# Reviewing a minibinder against Poeciliinae leptin

A phenylalanine sits on a loop of Poeciliinae leptin, just ahead of a helix, and its aromatic ring marked the site addressed by this 64-residue minibinder. All structures and outcomes described here were computed, and none was measured.

Target sequence: MCVPLALLFVSLMAAPECSSLPTKTDSIRSNIHNIVNIAQITLVHIDKLNNKTPLQVEVSTPPMNGLTDISLYLGHLDDELQSPFTNRLSQIQADVSSLDSRVRSLALMLDCPIQDKPSVEPRDLLFPDSQHYVTLAKVQHYLENLPSNEEKLKVC

Starting binder: DPIRSIRQNPEEISTHFKIFRQLPEEAFSESMRKSYKEFLEKLSKELENASPEERRRVYRVINQ

Here is the predicted structure of the unmutated complex.
């Protein structure tokens, strides 16, 4: 009984992996890891900016209770970063915008309630040119806590 | 406006003044200098008519 050699090669090279397709749970896990990675990369970019102008700025940020809270605050930070202050923040603007988009996408995958992204409005700031230092400190403070709150990315 | 801003948002004003004290002179843009000067000039005028209590509050916020 001779099995055709061509059938043997096809069987060895074509593993039937129907059950190896990504699940929703795998996609959620991958998105969470990407969000944490981008947050850590953003912190590295902020550290590089801070080395040029080391500032001690105290800020407070809201608690992370879940994706609804996190998406809301990232949306506010993204809105604050849309002001045309300086090109030096362009990398941080991109990083936070990416985080906002990814957290909102994850919230949608989990059917979490989320608010529409806040509209960009002109703001009457007393010190518009120095506001970016405050916003940068808020981003840093918030993202420093994100890796240790990874479990909050699994709930609303 | 400055005294009202300090009354309404003392933490914000204090934070900006902490930034101003920490920045090296070459990091001050011309527009930043202008905003800082305009705020202090208006504040100085408002303080002429302020009570001693309000003056102390303002100085505390700015120098914190």
């Amino acid at each position: 009984m001779c099995v055709p050699l061509a059938l043997l090669f096809v069987s060895l090279m074509a593993a039937p992996e129907c059950s190896s397709l990504p699940t929703k749970t795998d996609s959620i896990r991958s998105n969470i890891h990407n969000i944490v990675n981008i947050a850590q990369i953003t912190l590295v970019h902020i550290d590089k900016l801070n080395n040029k102008t080391p500032l001690q700025v105290e800020v407070s940020t809201p608690p992370m209770n879940g994706l609804t809270d996190i998406s809301l605050y990232l949306g506010h930070l993204d809105d604050e970063l849309q002001s045309p202050f300086t090109n030096r923040l362009s990398q941080i603007q991109a990083d936070v915008s990416s985080l906002d988009s990814r957290v909102r996408s994850l919230a949608l995958m989990l059917d979490c309630p989320i608010q529409d992204k806040p509209s960009v409005e002109p703001r009457d700031l007393l010190f518009p040119d120095s506001q970016h230092y405050v916003t940068l400190a808020k981003v840093q403070h918030y993202l420093e806590n994100l890796p240790s709150n990874e479990e909050k990315l699994k709930v609303c | 406006d400055p005294i009202r801003s300090i009354r309404q948002n003392p933490e914000e004003i204090s934070t900006h003044f902490k930034i101003f004290r920490q920045l090296p002179e070459e990091a001050f843009s011309e527009s930043m200098r202008k905003s800082y000067k305009e705020f202090l000039e208006k504040l100085s005028k408002e303080l002429e008519n302020a009570s001693p209590e309000e003056r102390r509050r303002v100085y505390r916020v700015i120098n914190q």

In the starting model, the binder's second helix lay across leptin's Phe127, Ser130, Gln131 and Tyr133 and reached the loop holding Leu55 to Val57. Its third helix met Leu126, Phe127 and Asp129. Each variant was built on the current lead and compared with it. Below, residues numbered under 40 are the binder's, and those above 50 are leptin's.

## Q22F

Gln22, in the binder's second helix, packed against leptin's Leu55 and Gln56 and hydrogen-bonded to the Gln56 backbone. Phenylalanine here was inferior by the score, so the starting design stayed. No reliable pose emerged, perhaps because this early interface depended on the hydrogen bond.

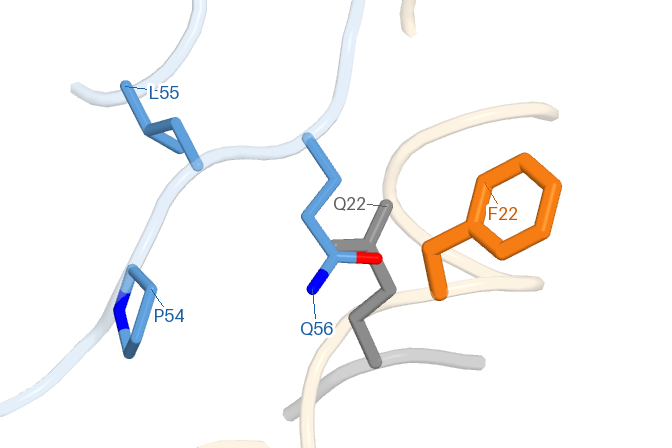
Q22F near leptin's Pro54, Leu55 and Gln56, with the old side chain gray, the new one orange and target residues blue. The close-ups each come from a single predicted structure, whose polar contacts are dashed; only those that persist from model to model count as bonds in the text.

## T15A

Thr15, on the same helix, only grazed leptin's Val57, Glu58 and Val134. The alanine variant was superior by the score and became the current lead. Ala15 packed on Val134, while binder Glu12 gained bonds to Gln131 and Lys138. A smaller, helix-favoring residue may have let the helix settle, although contacts with Ser130 were lost.

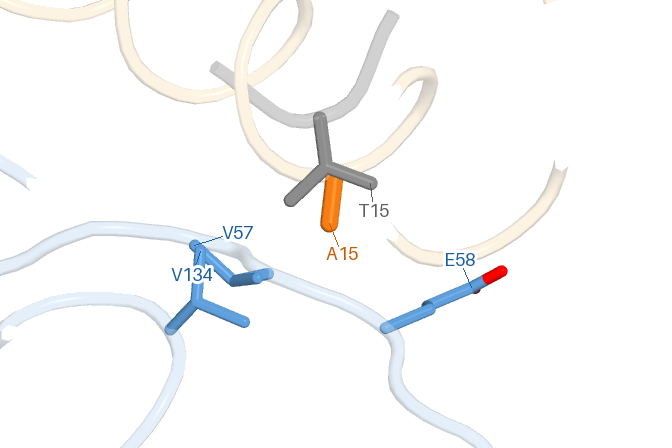
T15A beside leptin's Val57, Glu58 and Val134.

## K18Q

One turn along, Lys18 formed a salt bridge with leptin's Glu58. By the score, glutamine proved superior, and it was carried forward. Gln18 packed on Val57 and Glu58 and hydrogen-bonded to the Glu58 backbone, while binder His16 regained Ser130. A close fit to the loop was probably worth more than a flexible charge pair.

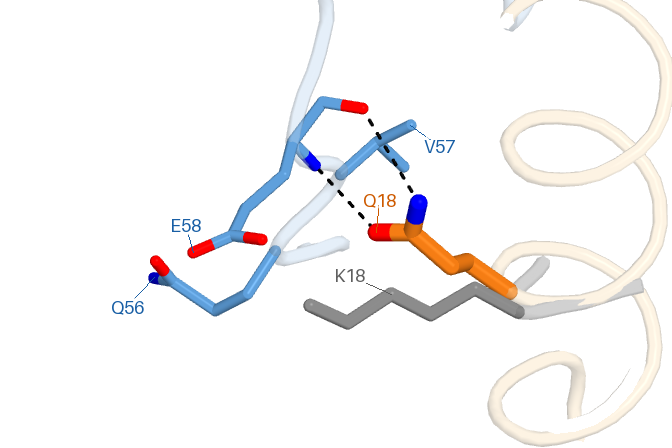
K18Q with leptin's Gln56, Val57 and Glu58.

## S5L and H16G

Ser5, in the first helix, scarcely reached leptin's Leu126. His16, in the second, packed on Phe127, Ser130, Gln131 and Val134, hydrogen-bonding to the serine and glutamine. The double mutant was far inferior by the score and could not be placed with confidence. Glycine removes that whole side chain and tends to weaken helices, making it the likelier cause, but neither mutation was tested alone.

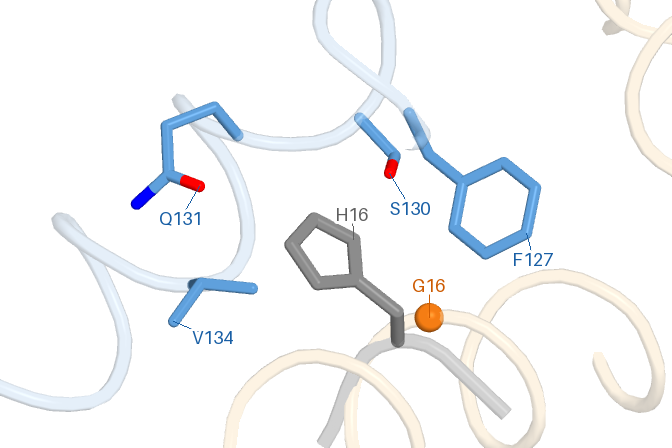
H16G among leptin's Phe127, Ser130, Gln131 and Val134.

## L23V

Leu23, in the loop after the second helix, rested on leptin's Leu55 and Tyr133. Shortening it to valine gave an inferior score. Val23 kept only Leu55, suggesting that it lacked the reach to cover both hydrophobic partners.

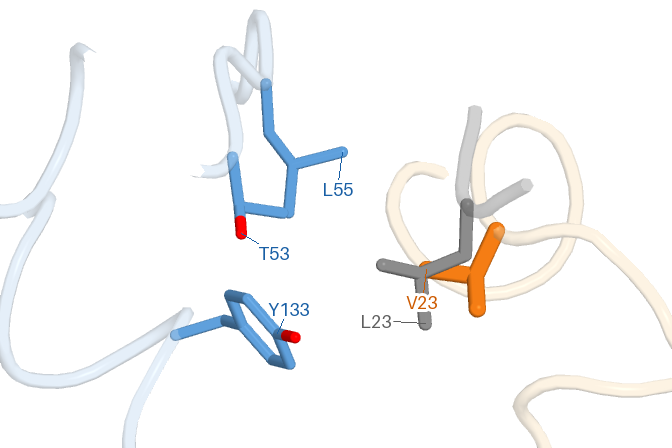
L23V near leptin's Thr53, Leu55 and Tyr133.

## E12W

Early in the second helix, Glu12 hydrogen-bonded to leptin's Gln131 and paired with Lys138. The score placed tryptophan below the current lead. Trp12 kept a bond to Gln131 and packed on Asp124, Leu126 and Phe127, but the added surface apparently did not repay the lost salt bridge.

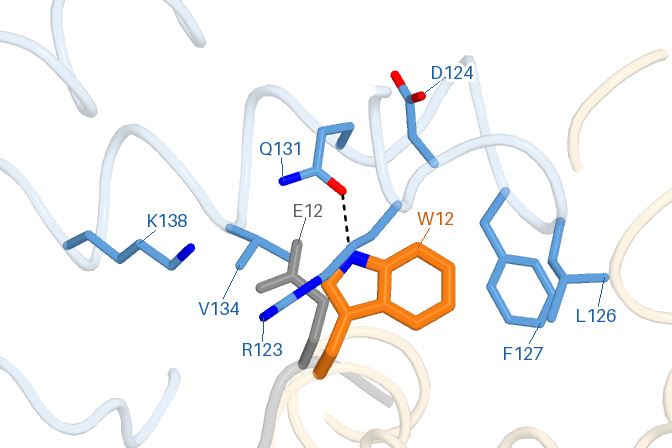
E12W with leptin's Asp124, Leu126, Phe127, Gln131 and Lys138.

## E12D

The same glutamate, partner to leptin's Gln131 and Lys138, was next shortened to aspartate. The score was essentially unchanged, and Glu12 stayed. Asp12 held the salt bridge without the Gln131 bond, which pointed to charge as the important feature here.

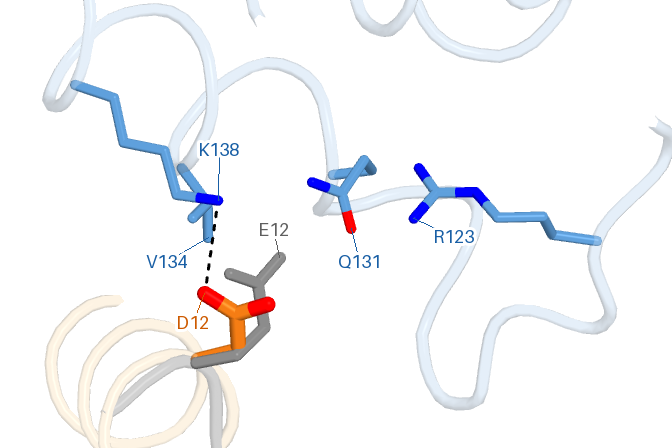
E12D near leptin's Arg123, Gln131, Val134 and Lys138.

## H16Y

Tyrosine replaced His16, which touched leptin's Phe127 and Val134 and hydrogen-bonded to Ser130 and Gln131. This variant was inferior by the score. Tyr16 packed on all four residues but made neither hydrogen bond, and binder Phe20 lost its contacts. Histidine's compact polar ring seemed better matched to this partly polar patch.

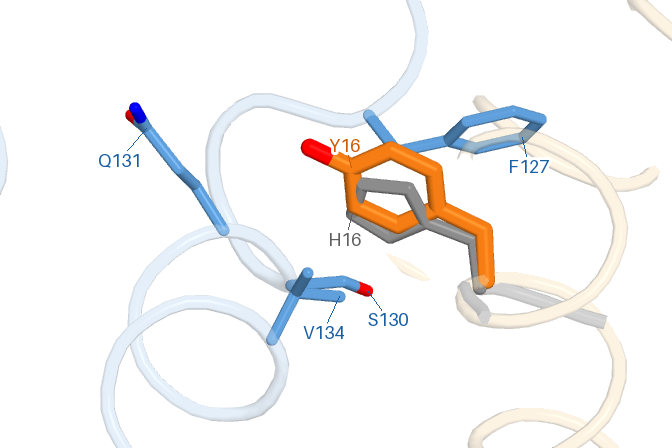
H16Y against leptin's Phe127, Ser130, Gln131 and Val134.

## Q22E

Gln22, still lying along leptin's Leu55 and Gln56 with its backbone bond, became glutamate. An inferior score followed. Glu22 hardly met either residue. A carboxylate cannot donate a hydrogen bond, and its charge may have been unwelcome beside a loop that also carries Glu58.

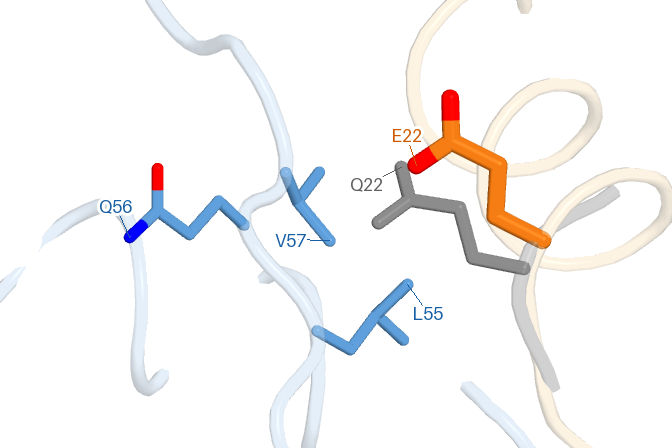
Q22E beside leptin's Leu55, Gln56 and Val57.

## L23A

Leu23, which spanned leptin's Leu55 and Tyr133, was trimmed to alanine. The result was inferior to the current lead by the score. Ala23 merely brushed Leu55, supporting the idea that this spot needed a longer hydrophobic side chain.

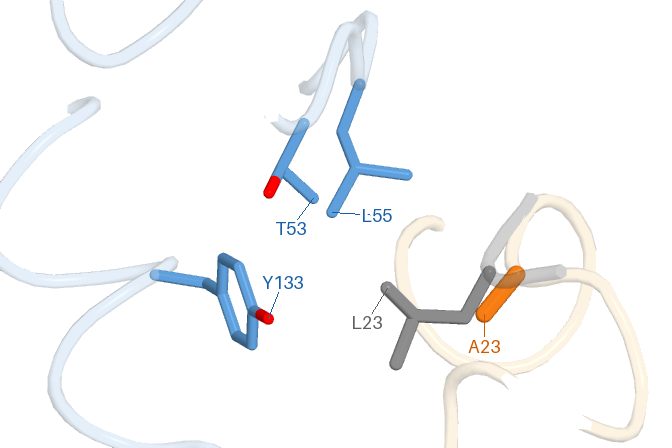
L23A with leptin's Thr53, Leu55 and Tyr133.

## F17Y

Phe17, in the second helix, packed against leptin's Phe127. Adding a hydroxyl made the design inferior by the score. Tyr17 had no lasting contact with the target, possibly because the polar tip fitted poorly and displaced the ring.

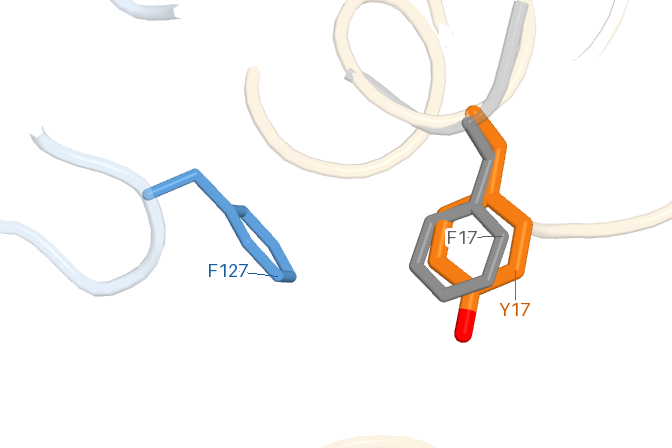
F17Y next to leptin's Phe127.

## I19L

Ile19, in the second helix, contacted leptin's Leu55, Val57, Tyr133 and Val134. Leucine scored about level and was not adopted. It traded Val134 for Ser130 and kept the rest, so this hydrophobic patch appeared tolerant of a different shape.

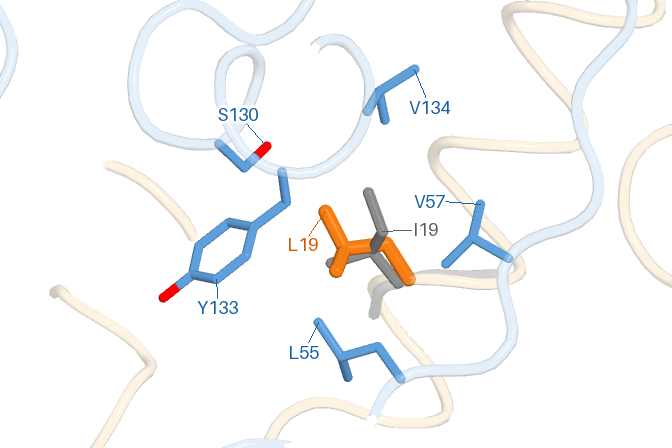
I19L among leptin's Leu55, Val57, Ser130, Tyr133 and Val134.

## I19V and M32E

Ile19, on that same patch, became valine, while Met32, which packed on leptin's Asp129 from the third helix, became glutamate. Together they were superior by the score, and both entered the current lead. Val19 touched Ser130 and Tyr133. Glu32 packed on Phe127, Pro128 and Asp129 and hydrogen-bonded to the backbone of Asp129 and Ser130, while binder Phe28 and Ser29 gained contacts and Phe17 lost its own. The backbone bonds may have outweighed the nearby like charge of Asp129, but the two mutations' contributions could not be separated.

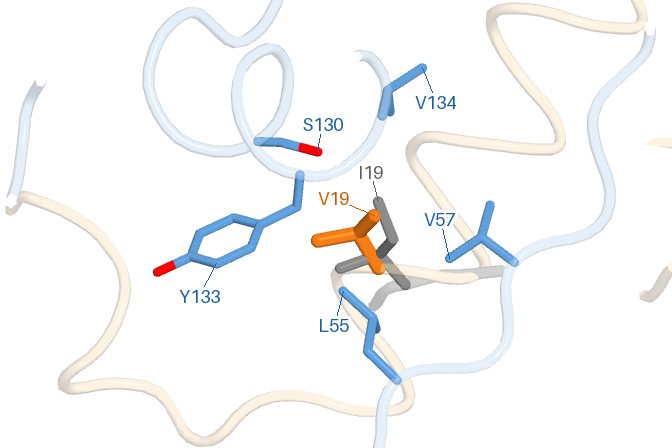
I19V with leptin's Leu55, Val57, Ser130, Tyr133 and Val134.

## Q22F on the current lead

Phenylalanine was tried again in place of Gln22, which still touched leptin's Leu55 and bonded to the Gln56 backbone. This time the score hardly moved, and glutamine was retained. Phe22 packed on Thr53 and Leu55. Contacts gained since the first attempt may have made the hydrogen bond dispensable.

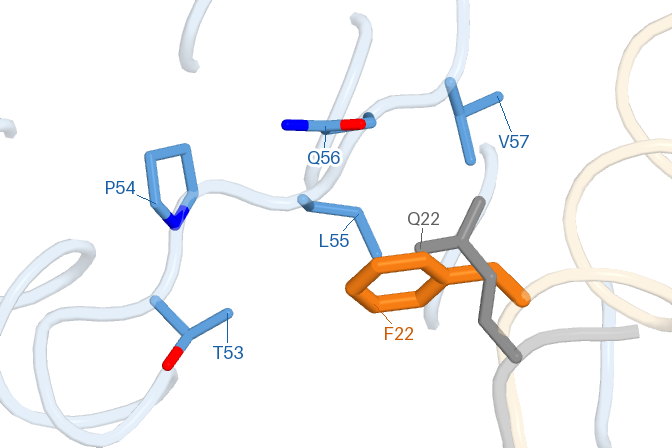
Q22F along leptin's loop from Thr53 to Val57.

## V19S

Val19, packed on leptin's Ser130 and Tyr133, became serine. By the score, the variant was far inferior. The binder shifted, Ser19 met Val134 instead, and Glu12 lost its bonds to Gln131 and Lys138. A hydrophobic side chain here probably held the helix in register.

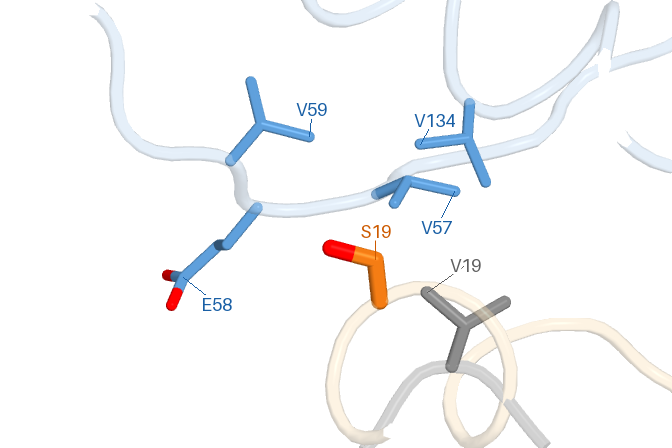
V19S near leptin's Val57, Glu58, Val59 and Val134, with the old binder overlaid on the new pose.

## I13A and F28R

Ile13, in the second helix, made only glancing contact with leptin's Leu126, and Phe28, in the following loop, packed on Ser130. The pair of mutations scored far below the current lead. Ala13 packed on Leu126, but Arg28 found no stable partner, and binder His16 and Val19 came off Ser130. Either mutation could have disturbed the binder's own hydrophobic packing, and neither was isolated.

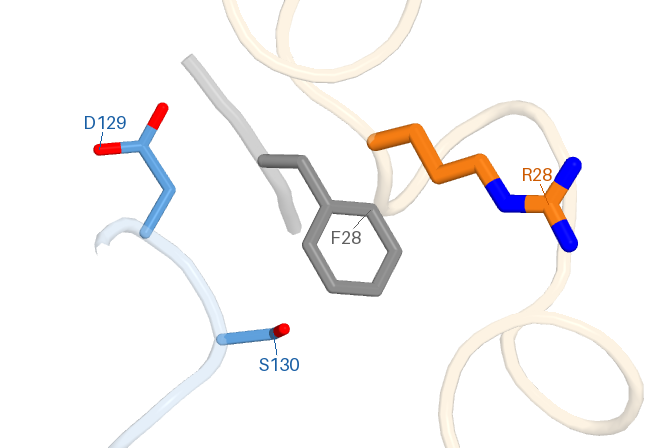
F28R beside leptin's Asp129 and Ser130.

## F20Q

Phe20, in the second helix, lay against leptin's Phe127 and Ser130. Glutamine was neither superior nor inferior by the score, and phenylalanine stayed. Gln20 only skimmed those residues, but Glu32 gained a hydrogen bond to Ser130 that may have compensated.

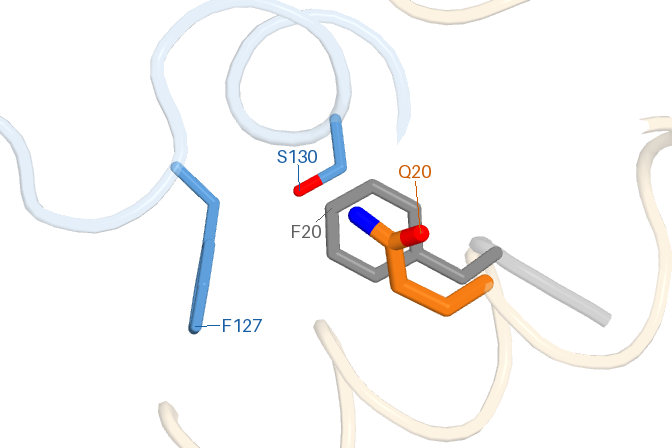
F20Q near leptin's Phe127 and Ser130.

## I13V

Ile13, at the fringe near leptin's Leu126, was shortened to valine. The score showed no real difference, leaving the current lead in place. Val13 was just as marginal a contact, so the missing methyl group presumably mattered little.

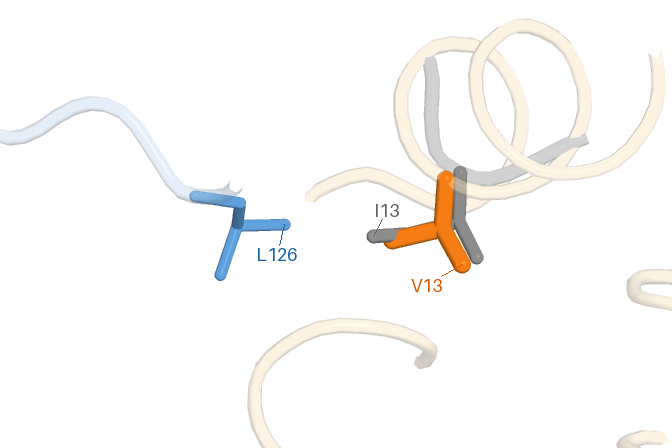
I13V next to leptin's Leu126.

## The final design

The best design carried T15A, K18Q, I19V and M32E. It was far superior to the start by the score, and its interface was predicted with confidence.

Final binder: DPIRSIRQNPEEISAHFQVFRQLPEEAFSESERKSYKEFLEKLSKELENASPEERRRVYRVINQ

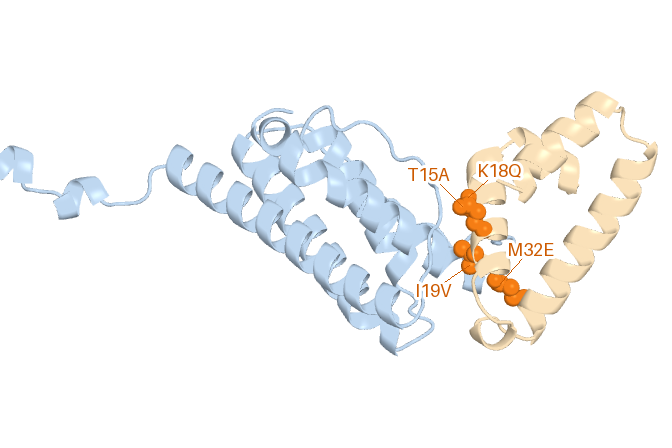
The final complex, with leptin pale blue, the binder pale orange and side chains that differ from the start as orange spheres.

## What this leptin site wants

The predictions favored a helix anchored by His16, packing on leptin's Phe127 and hydrogen-bonding to Ser130 and Gln131. They also favored an acid at binder position 12 for Lys138, a small residue at 15 against Val134, and glutamine at 18 for the Glu58 backbone. Leptin's Tyr133 and Leu55 were best served by an aliphatic residue at 19 and leucine at 23. Glu32, reaching the backbone of Asp129 and Ser130, was favored together with Val19.

Position 22 took glutamine or, in the final background, phenylalanine, and conservative change at 13 or glutamine at 20 made little difference. The predictions argued against serine at 19, shorter residues at 23, glutamate at 22, tryptophan at 12 and tyrosine at 16 or 17. His16 and Phe28 were safest left alone, although the large losses on removing each came from double mutants.